A proline exposed on the side of a helix sits at the centre of this site on 3-oxoacyl-[acyl-carrier-protein] synthase-3 from Gammaproteobacteria. The starting design against it is a helical minibinder of 69 residues.

Target sequence: MRPVYITGTGAFLPGEPITNDAMETYIGELGDEHRRLGRATLRRNGIRQRHYTRTADGQITHSNAQLAANAVREALTQGRCRDDRLDFLATGTTQGDLLVPGFASAVQAELGIANLEIASFQSVCASSLMALKMAQFSVQSGQSEAAVASGSESACRWFQPDFYAESYRDNPDPGVEFLRWTLSDGAGAVLIEPEPAASGRSLRIDWIEQRSFADRFPACMYAGMADNRHDTEVWSHYRSPGEAHQAGALTLKQDLKLLYQIFPVWVGYYLEVLDKHGIEPGDIDAFLPHYSARSLGREMERLLEATGAMIPTERWFNNLETRGNTGSASVFVMLDDWLRSTDPQPGQTVLCFVPESGRALAAFMHLTVV

Starting binder: MSSEFRFLLHYGIAAETYGGVKPEEFKDADKLEEALSVYLPPKKAKRYARKIVEQNIYEKYPGTFEKLR

Predicted complex (target, then binder):
């Protein structure tokens, strides 16, 4: 099996950066208690600005597929890959624009590129690395000569006030407000090929590791059911979409207590991955962790330090403060930012870490600069 | 630090900080196993619980657990 290299990266963040004080223009107003919970969230998440697919006057600027296509175009341009050379497109997102069909066909349509093999991956934050692992196998086996993986999110559409039942307006929830004040829009993509780029730096994909722990945990970030702990009825079991809405089954929610209970599983898997590959923390030249909020990043830091598995903080790279939490886009946007803002040298190693709180899952990617 | 020791320390911290096992209960392998069963398959939960007791992990590094509270 042949080596696989990231030869181009792309990122697309819609519109102007939106400051904390301007957020309610874009996510809407639900009331004073909801705002109080949101401001508390902003203190914990450490985000100062983000991007939305909406203008201040409410015009939708991009579909999720358009976000992904824009990032893919940048990756193809950076890698100097012509449309007719691209063989495979794998897409990752929490939720496409349509419920049916799969998201990758919409992205291909936006690109206008013929003769693609496509695959759609739907999870949460780790969707993009699921997509990249499939694309990697296609190139590695010789099935494809050039492939792209994308990650994109259009979270702002979930947060509009009319998406919430009146009972939620009377009964604010910290987990729902955590998402409204933390998630935002964007896309990232990587181009992969069996040879490094002719000029500039490429990143060899050494391995991608992923594990689900869904056997031990219920859904943690979810839409499609009213209550992840007690209900088994999903949105399609309701008599109508209106009744599912009224029950709160179409609301995007985060179980904050469960989120903290899953955290030891993610760190335990980090230790397993290092052990499996014979990696000491000091061997990692750049660590690119995804986390939903700065407070979760600090929890990760504390656990790694306490166990002697800490990577020196000067080697950590994270863009949450300025890009917001872009879900499945995050790891590719972060990689693109890292490449643009640093001068990586051949032989340096990179570890990407994507814990995901959809249910309980984590993904890792190990890269070597070439 | 050996990778096994990192695992024992991590799962000791998980049992105490996230699982609610009190400091005085860290000599109780059955209590630790119950707490760790949330994070680990049954065989590993039992093995790590026994080793945490046998190696006196909590008393070896008491300040580490307290820092995470």
């Amino acid at each position: 099996m042949r080596p696989v290299y990231i030869t181009g990266t792309g990122a697309f963040l819609p519109g102007e950066p939106i400051t904390n004080d301007a957020m309610e223009t874009y996510i809407g107003e639900l009331g004073d208690e909801h705002r109080r919970l949101g401001r508390a969230t902003l203190r914990r998440n450490g985000i100062r600005q983000r991007h939305y697919t909406r203008t201040a006057d409410g015009q939708i600027t991009h579909s999720n597929a358009q976000l992904a296509a824009n990032a893919v175009r940048e990756a193809l341009t950076q890698g100097r890959c012509r449309d007719d050379r691209l063989d495979f497109l794998a897409t990752g997102t929490t939720q496409g624009d349509l419920l049916v069909p799969g998201f990758a066909s919409a992205v291909q349509a936006e690109l206008g590129i013929a003769n693609l093999e496509i695959a759609s991956f739907q999870s949460v934050c780790a969707s993009s690395l699921m997509a990249l692992k499939m694309a990697q196998f296609s190139v590695q086996s010789g099935q494809s000569e050039a492939a792209v993986a994308s990650g994109s999110e259009s979270a702002c559409r979930w947060f509009q006030p009319d998406f919430y039942a009146e009972s939620y307006r009377d009964n604010p929830d910290p987990g729902v407000e955590f998402l409204r004040w933390t998630l935002s829009d964007g896309a990232g993509a990587v181009l992969i090929e069996p040879e490094p780029a002719a000029s500039g730096r490429s990143l060899r994909i050494d391995w991608i590791e992923q594990r689900s722990f869904a056997d031990r945990f219920p859904a943690c970030m979810y839409a499609g059911m009213a209550d992840n702990r007690h209900d088994t009825e999903v949105w399609s079991h309701y008599r109508s979409p209106g009744e599912a809405h009224q029950a709160g089954a179409l609301t995007l929610k985060q179980d904050l207590k469960l989120l903290y209970q899953i955290f030891p599983v993610w760190v335990g898997y980090y230790l397993e991955v290092l052990d499996k590959h014979g990696i000491e923390p000091g061997d990692i030249d750049a660590f690119l962790p995804h986390y939903s909020a700065r407070s979760l990043g600090r929890e990760m830091e504390r656990l790694l330090e306490a166990t002697g598995a800490m990577i020196p903080t000067e080697r950590w790279f994270n863009n949450l403060e300025t890009r917001g939490n872009t879900g499945s886009a995050s790891v590719f946007v972060m990689l693109d930012d890292w490449l643009r803002s640093t001068d990586p040298q051949p032989g340096q190693t990179v570890l990407c870490f994507v814990p995901e709180s959809g249910r309980a899952l984590a993904a890792f990617m190990h890269l070597t600069v070439v | 630090m050996s990778s096994e020791f990192r695992f024992l320390l991590h799962y000791g911290i998980a049992a105490e900080t996230y699982g609610g096992v009190k400091p005085e209960e860290f000599k109780d392998a059955d209590k630790l196993e119950e707490a760790l069963s949330v994070y680990l398959p049954p065989k590993k939960a039992k093995r790590y619980a026994r080793k945490i007791v046998e190696q006196n992990i909590y008393e070896k590094y008491p300040g580490t657990f307290e820092k995470l509270r």

All structures and effects on binding described here are computed, not measured. The proline is Pro264, and like it, every residue numbered above 200 is the target's, while residues 1 to 69 are the binder's. Each mutant is made from the incumbent, the best design so far, and compared with it.

## Mutant 1: V38L/Y48F

In the starting binder, Val38 of helix 3 rests on the target's Phe217 and hydrogen-bonds through its backbone to Arg216. Tyr48 has no steady target contact. V38L/Y48F is classified as affinity-neutral in the prediction, and the starting design stays.

Leu38 only grazes Arg216, Phe217 and Val265, and Phe48 remains off the interface. Tyr39 picks up packing on Phe217, which may offset the loss next door.

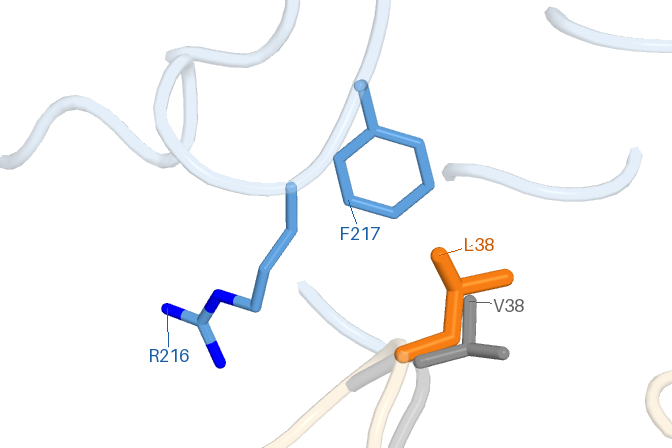
V38L beside Arg216 and Phe217, with the old side chain gray, the new one orange and target residues blue. Each close-up shows one of several predicted models, with close polar atoms joined by dashes; a bond that most other predictions lack is treated as absent in the text.

## Mutant 2: F7W/A14W

On helix 1, Phe7 lies against Leu271, Glu272 and Asp275, and Ala14 against Pro264. The F7W/A14W change seems to hurt predicted binding badly and is dropped.

The mutant cannot be placed on the target with confidence, so its contacts are unknown. Crowding is plausible, especially where an indole replaces a methyl group, but either tryptophan could be responsible.

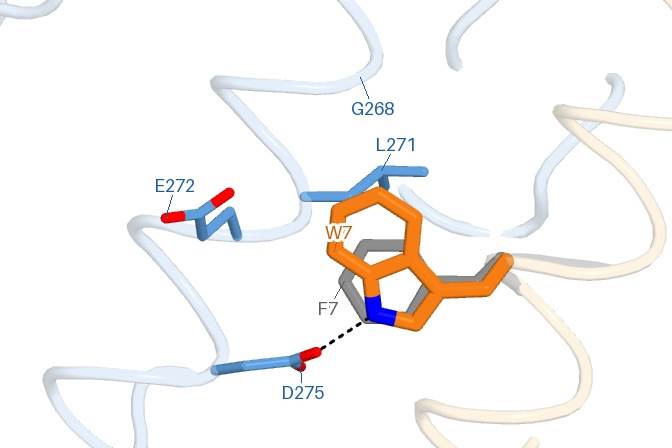
F7W with the target's Leu271, Glu272 and Asp275.

## Mutant 3: Y18L/L40E

Tyr18 packs against Tyr260, Pro264 and Leu303 and hydrogen-bonds to Glu299, while the loop residue Leu40 brushes Arg216. Following Y18L/L40E, predicted affinity decreases sharply relative to the incumbent.

No reliable pose emerges. Leucine lacks both the ring and the hydroxyl of tyrosine, a likely cost, although the new charge at position 40 may contribute.

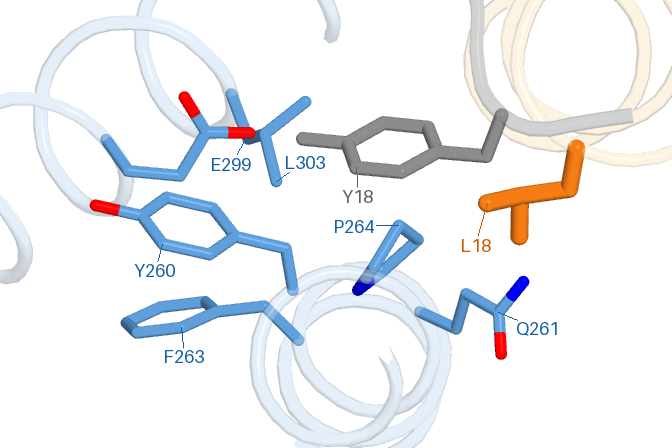
Y18L among the target's Tyr260, Pro264, Glu299 and Leu303.

## Mutant 4: L9W/Y39I

Leu9 lightly touches Ala306 and Thr307. Tyr39 covers Pro264 and Val265, and its backbone bonds to Arg216. The computed classification of L9W/Y39I is strongly affinity-reducing.

The binding geometry is again uncertain. A short, branched isoleucine may fail to span the surface that tyrosine covers, or tryptophan may be too large for position 9.

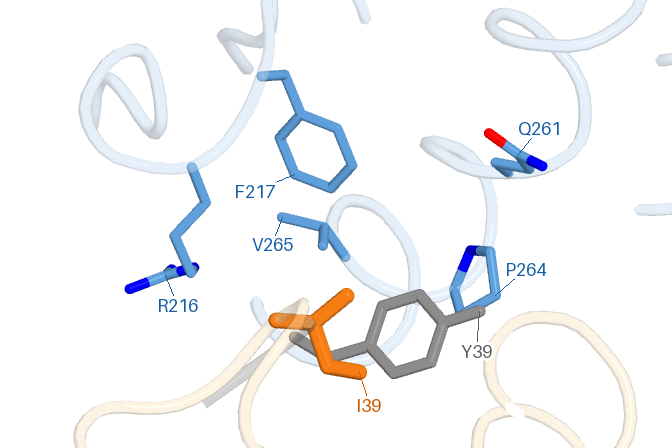
Y39I laid onto the earlier design's pose, near Arg216, Pro264 and Val265.

## Mutant 5: Y11W/T64V

Tyr11 just reaches Gly268, and Thr64 in helix 5 sits on Ala306. The Y11W/T64V change seems to help predicted binding greatly, and this mutant becomes the incumbent.

Trp11 packs against Pro264, while Val64 keeps the Ala306 contact. Elsewhere, His10 settles on Gly268, the Ser37 backbone bonds to Arg216, and Tyr39 replaces Val38 on Phe217. A broad indole suits a proline ring, and valine is a less polar partner for alanine, so both substitutions may contribute.

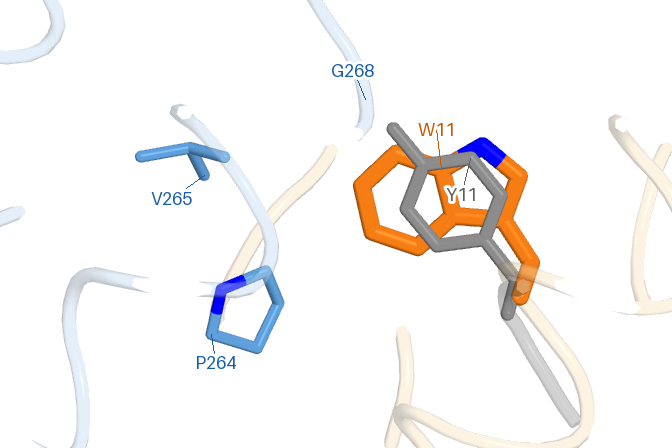
Y11W beside the target's Pro264, Val265 and Gly268.

## Mutant 6: I13V/Y18L

Ile13 skims Leu303, Ala306 and Thr307. Tyr18 now touches Phe263 as well as its earlier partners. With the new incumbent as reference, modelled affinity falls steeply after I13V/Y18L.

There is no trustworthy pose to inspect. Y18L has now fared badly alongside two different substitutions, which points to the lost tyrosine without isolating it.

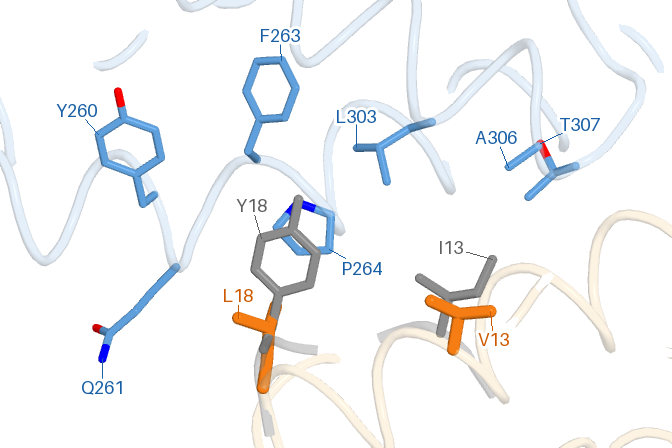
Y18L and I13V with Tyr260, Phe263, Pro264, Leu303 and Ala306.

## Mutant 7: L9A/S37N

Leu9 lies at the fringe of Ala306 and Thr307, and Ser37 makes a backbone hydrogen bond to Arg216. L9A/S37N is predicted to be strongly affinity-reducing.

Ala9 barely reaches Thr307, and Asn37 loses steady contact. Ala14 also leaves Pro264, Tyr18 leaves Phe263 and Tyr39 leaves Phe217. The binder's N-terminus gains some packing, suggesting a shift that loosens the centre of the interface.

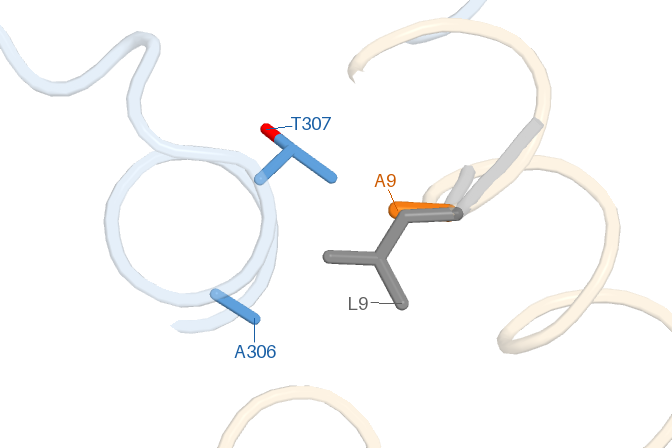
L9A next to the target's Ala306 and Thr307.

## Mutant 8: F7W/L9W

Phe7 still rests on Leu271, Glu272 and Asp275, with Leu9 glancing off Ala306 and Thr307. The F7W/L9W change appears to do severe harm to computed binding.

The complex has no dependable model. Each substitution has already appeared in a much poorer mutant, so extra bulk on this stretch of helix 1 looks unwelcome, though neither is tested alone.

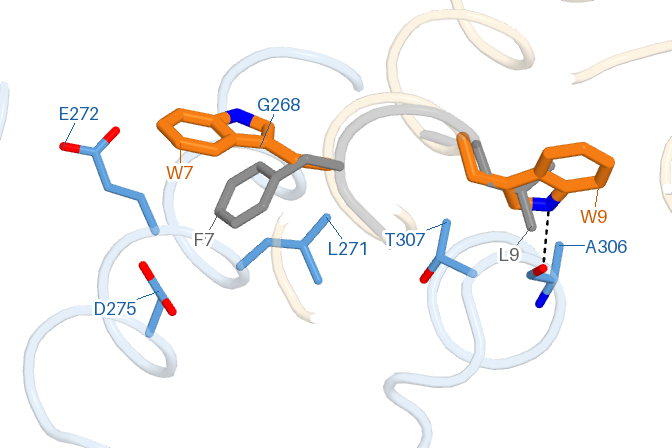
F7W and L9W with Leu271, Glu272, Asp275, Ala306 and Thr307.

## Mutant 9: E16F/G19R

Neither Glu16 nor Gly19, both on helix 1, touches the target steadily. Following E16F/G19R, predicted affinity increases, and both substitutions are carried forward.

Arg19 hydrogen-bonds to Gln261, whereas Phe16 makes no steady contact. The long arginine side chain offers the most direct explanation. Replacing glycine may also steady the helix, and an effect of removing Glu16's charge cannot be excluded.

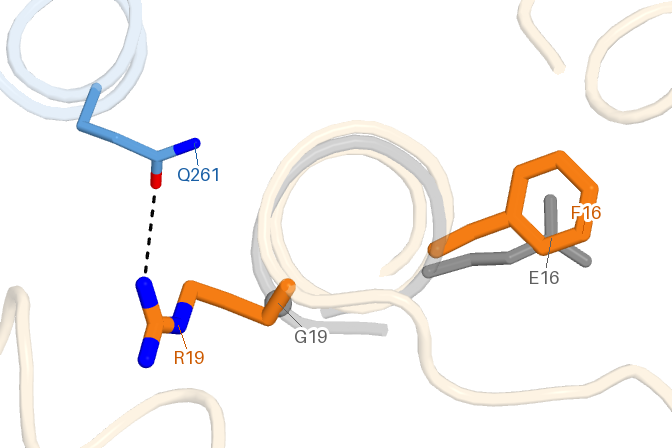
G19R and E16F with the target's Gln261.

## Mutant 10: F7Y/L40M

Phe7 contacts Leu271, Glu272 and Asp275, and the Leu40 backbone now bonds to Arg216. The prediction classes F7Y/L40M as affinity-neutral, so the incumbent stays.

Tyr7 lies on Gly268, Leu271 and Glu272 and hydrogen-bonds to Glu272, while Ser3 takes over the packing on Asp275. Met40 keeps the backbone bond, which needs no particular side chain. Position 7 apparently accepts either six-membered ring.

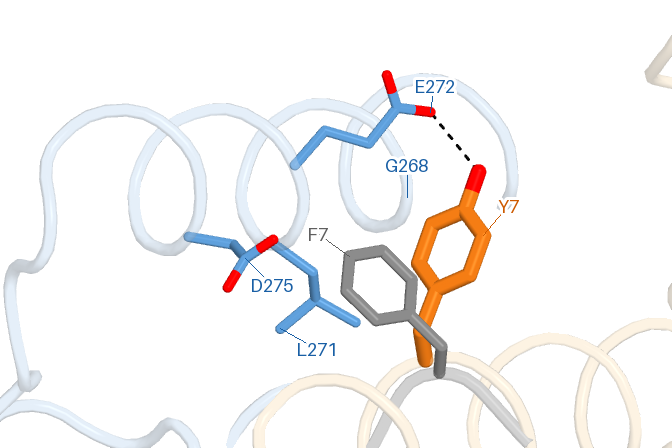
F7Y beside Gly268, Leu271, Glu272 and Asp275.

## Mutant 11: A14G/K67D

Ala14 sets its methyl group against Pro264, and the backbone of Lys67 in helix 5 bonds to Arg302. The A14G/K67D change seems to hurt modelled binding.

Gly14 has no steady contact, and Asp67 only grazes Arg302 despite their opposite charges. Glycine removes packing and tends to destabilize helices, but the lost bond at position 67 could matter too.

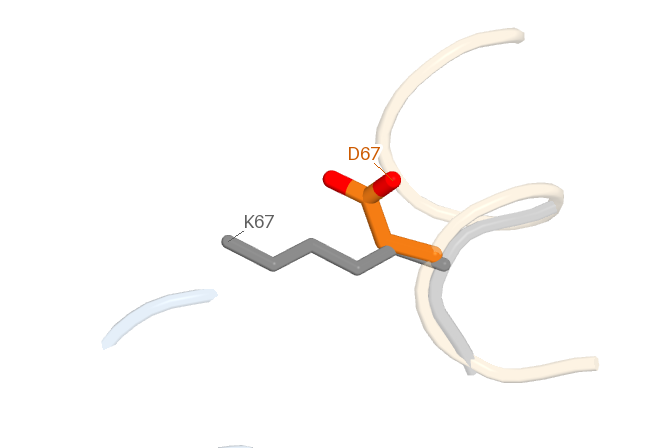
K67D, with no target residue near enough to be drawn.

## Mutant 12: T17E/E34R

Thr17 brushes Tyr260 and Arg302, while Glu34 in helix 3 has no steady partner on the target. Expected affinity decreases following T17E/E34R.

Yet Glu17 gains a hydrogen bond to Tyr260 and a salt bridge with Arg302, and Arg34 stays off the interface, so the contacts do not explain the result. Repulsion from nearby Glu299 is one possibility, and an indirect effect of Arg34 another.

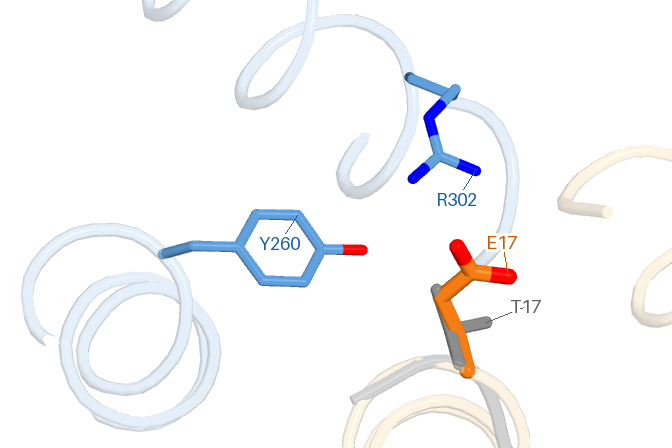
T17E with the target's Tyr260 and Arg302.

## Mutant 13: T17R/P62R

Thr17 again starts in faint contact with Tyr260 and Arg302, and Pro62 in helix 5 makes no lasting contact. The predicted classification of T17R/P62R is affinity-enhancing, and it becomes the incumbent.

Arg17 forms a salt bridge with Glu299, although it lies close to the like-charged Arg302. Arg62 finds no partner, and Leu68 loses its packing on Ala306. Together with mutant 12, this suggests that position 17 does better pairing with Glu299 than with Arg302, but a second substitution clouds each result.

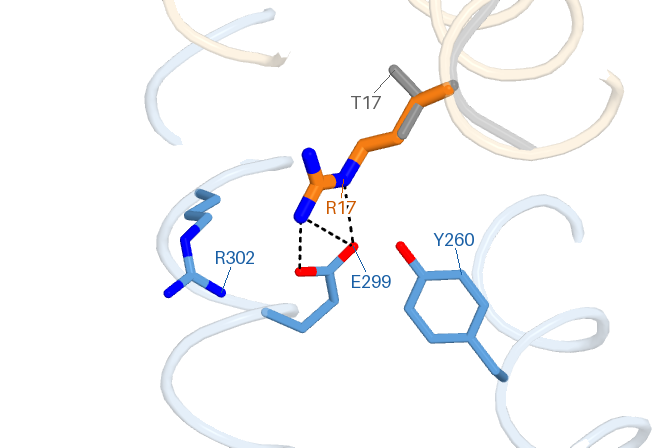
T17R among Tyr260, Glu299 and Arg302.

## Mutant 14: F7V/R19L

Phe7 spans Leu271, Glu272 and Asp275, and Arg19 bonds to Gln261. The F7V/R19L change seems to cost a great deal of predicted affinity.

Val7 scarcely reaches Leu271, and Leu19 has no steady contact. Tyr18 also loses Phe263 and its backbone bond to Gln261. Valine is probably too short to stand in for the ring, and a leucine side chain cannot hydrogen-bond, so helix 1 may loosen at both ends.

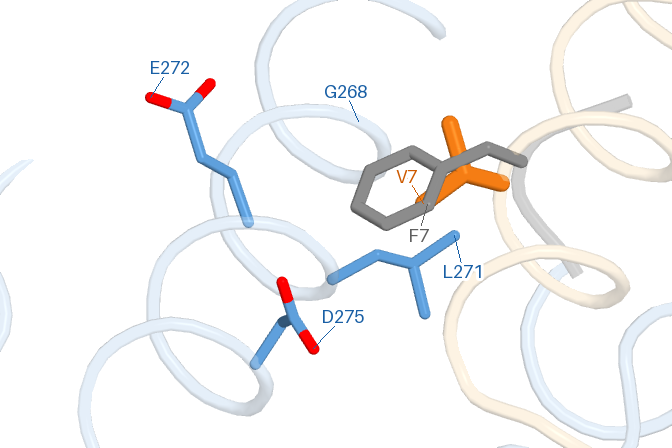
F7V facing Gly268, Leu271, Glu272 and Asp275.

## Mutant 15: R17M/Y18A

Arg17 pairs with Glu299. Tyr18 nestles among Tyr260, Phe263, Pro264 and Leu303, bonding to Glu299 and, through its backbone, to Gln261. Computed affinity drops far below the incumbent's after R17M/Y18A.

Met17 merely skims Arg302, Ala18 has no steady contact, and Arg19 and Tyr39 both lose their bonds to Gln261. Vacating the tyrosine's niche and abandoning Glu299 probably explain the drop, consistent with both Y18L mutants.

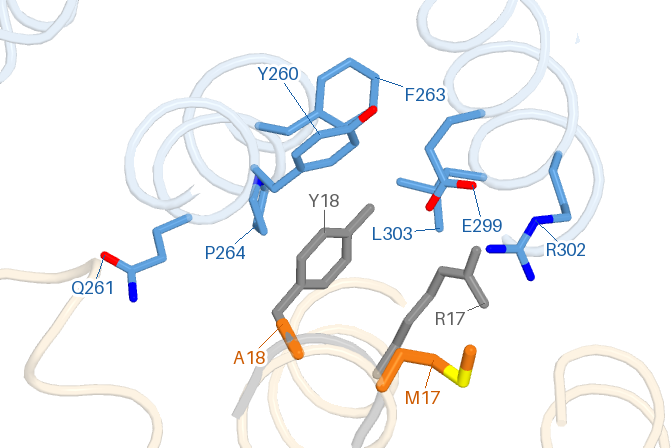
Y18A and R17M with Tyr260, Phe263, Pro264, Glu299 and Arg302.

## Mutant 16: A14V/V38R

Ala14 touches Pro264, and Val38 makes a backbone bond to Arg216. In the prediction, A14V/V38R is classed as affinity-reducing.

Val14 still meets Pro264. Arg38 lies on Phe217 and bonds to Gln261 and the Arg216 backbone. However, Tyr18 and Arg19 lose their bonds to Gln261, and Tyr18 leaves Phe263. Arg38 may compete for the glutamine, or the bulkier valine may lift helix 1.

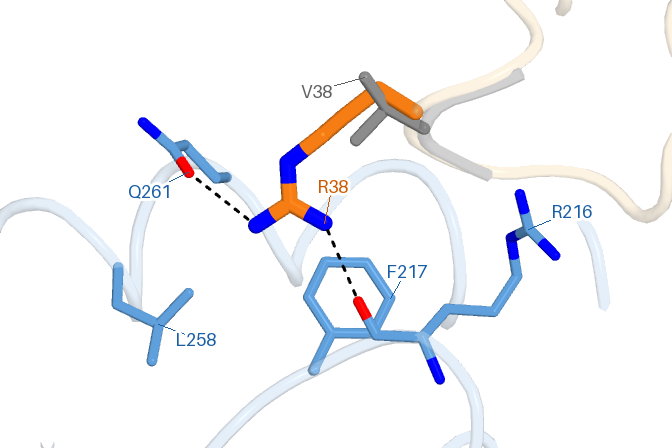
V38R near Arg216, Phe217, Leu258 and Gln261.

## Mutant 17: Y39W/L68Y

Tyr39 covers Phe217, Pro264 and Val265 and bonds to Gln261, while Leu68 grazes Arg302 and Ala306. The Y39W/L68Y change seems to weaken predicted binding and is not kept.

Trp39 retains the packing and bonds to the Gln261 backbone. Tyr68 rests on Arg302 and Ala306 and bonds to the backbones of Arg302 and Leu303. As in mutant 16, Tyr18 loses Phe263 and Arg19 loses Gln261, which may outweigh these gains.

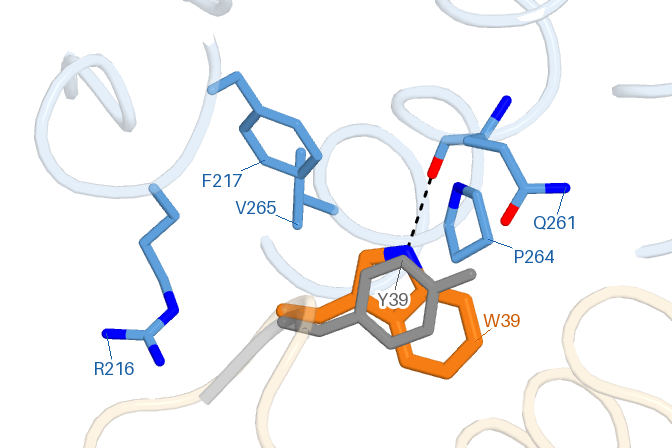
Y39W beside Phe217, Gln261, Pro264 and Val265.

## The resulting design

The best design is mutant 13, which carries Y11W/E16F/T17R/G19R/P62R/T64V. It is predicted to bind far better than the start, and its interface is modelled with confidence.

Final binder: MSSEFRFLLHWGIAAFRYRGVKPEEFKDADKLEEALSVYLPPKKAKRYARKIVEQNIYEKYRGVFEKLR

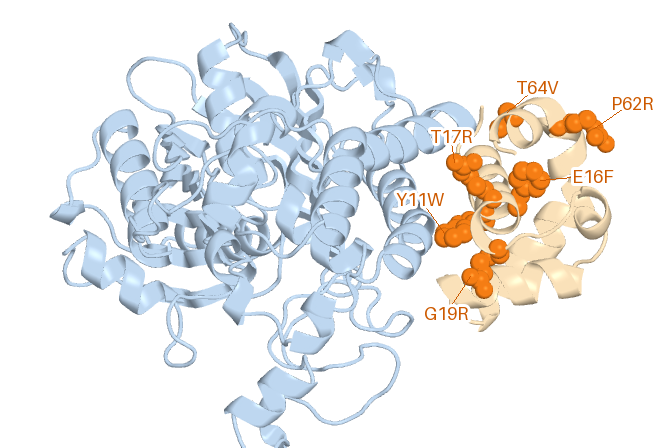
The whole final complex, with the target pale blue, the binder pale orange and side chains that differ from the start as orange spheres.

## What the target wants

The predictions favor aromatic side chains gathered around the target's Pro264: tryptophan at binder position 11 and tyrosines at 18 and 39, with a small alanine at 14. His10, never varied, packs here too and bonds to the backbones of Pro264 and Gly268. Position 7 suits phenylalanine or tyrosine against Leu271.

Around this core, they favor arginine at 17 for Glu299, arginine at 19 for Gln261 and valine at 64 against Ala306. The unvaried Arg6 pairs with Glu280, and the backbones of residues 37, 38 and 40 hold Arg216.

The predictions disfavor shrinking Tyr18, tryptophan or valine at 7, glutamate at 17, and the replacements tried for Leu9, Ala14 and Tyr39. Since all substitutions come in pairs, these single-position preferences are inferences. New contacts appear to be a poor trade when they pull Tyr18 off Phe263 and Arg19 away from Gln261.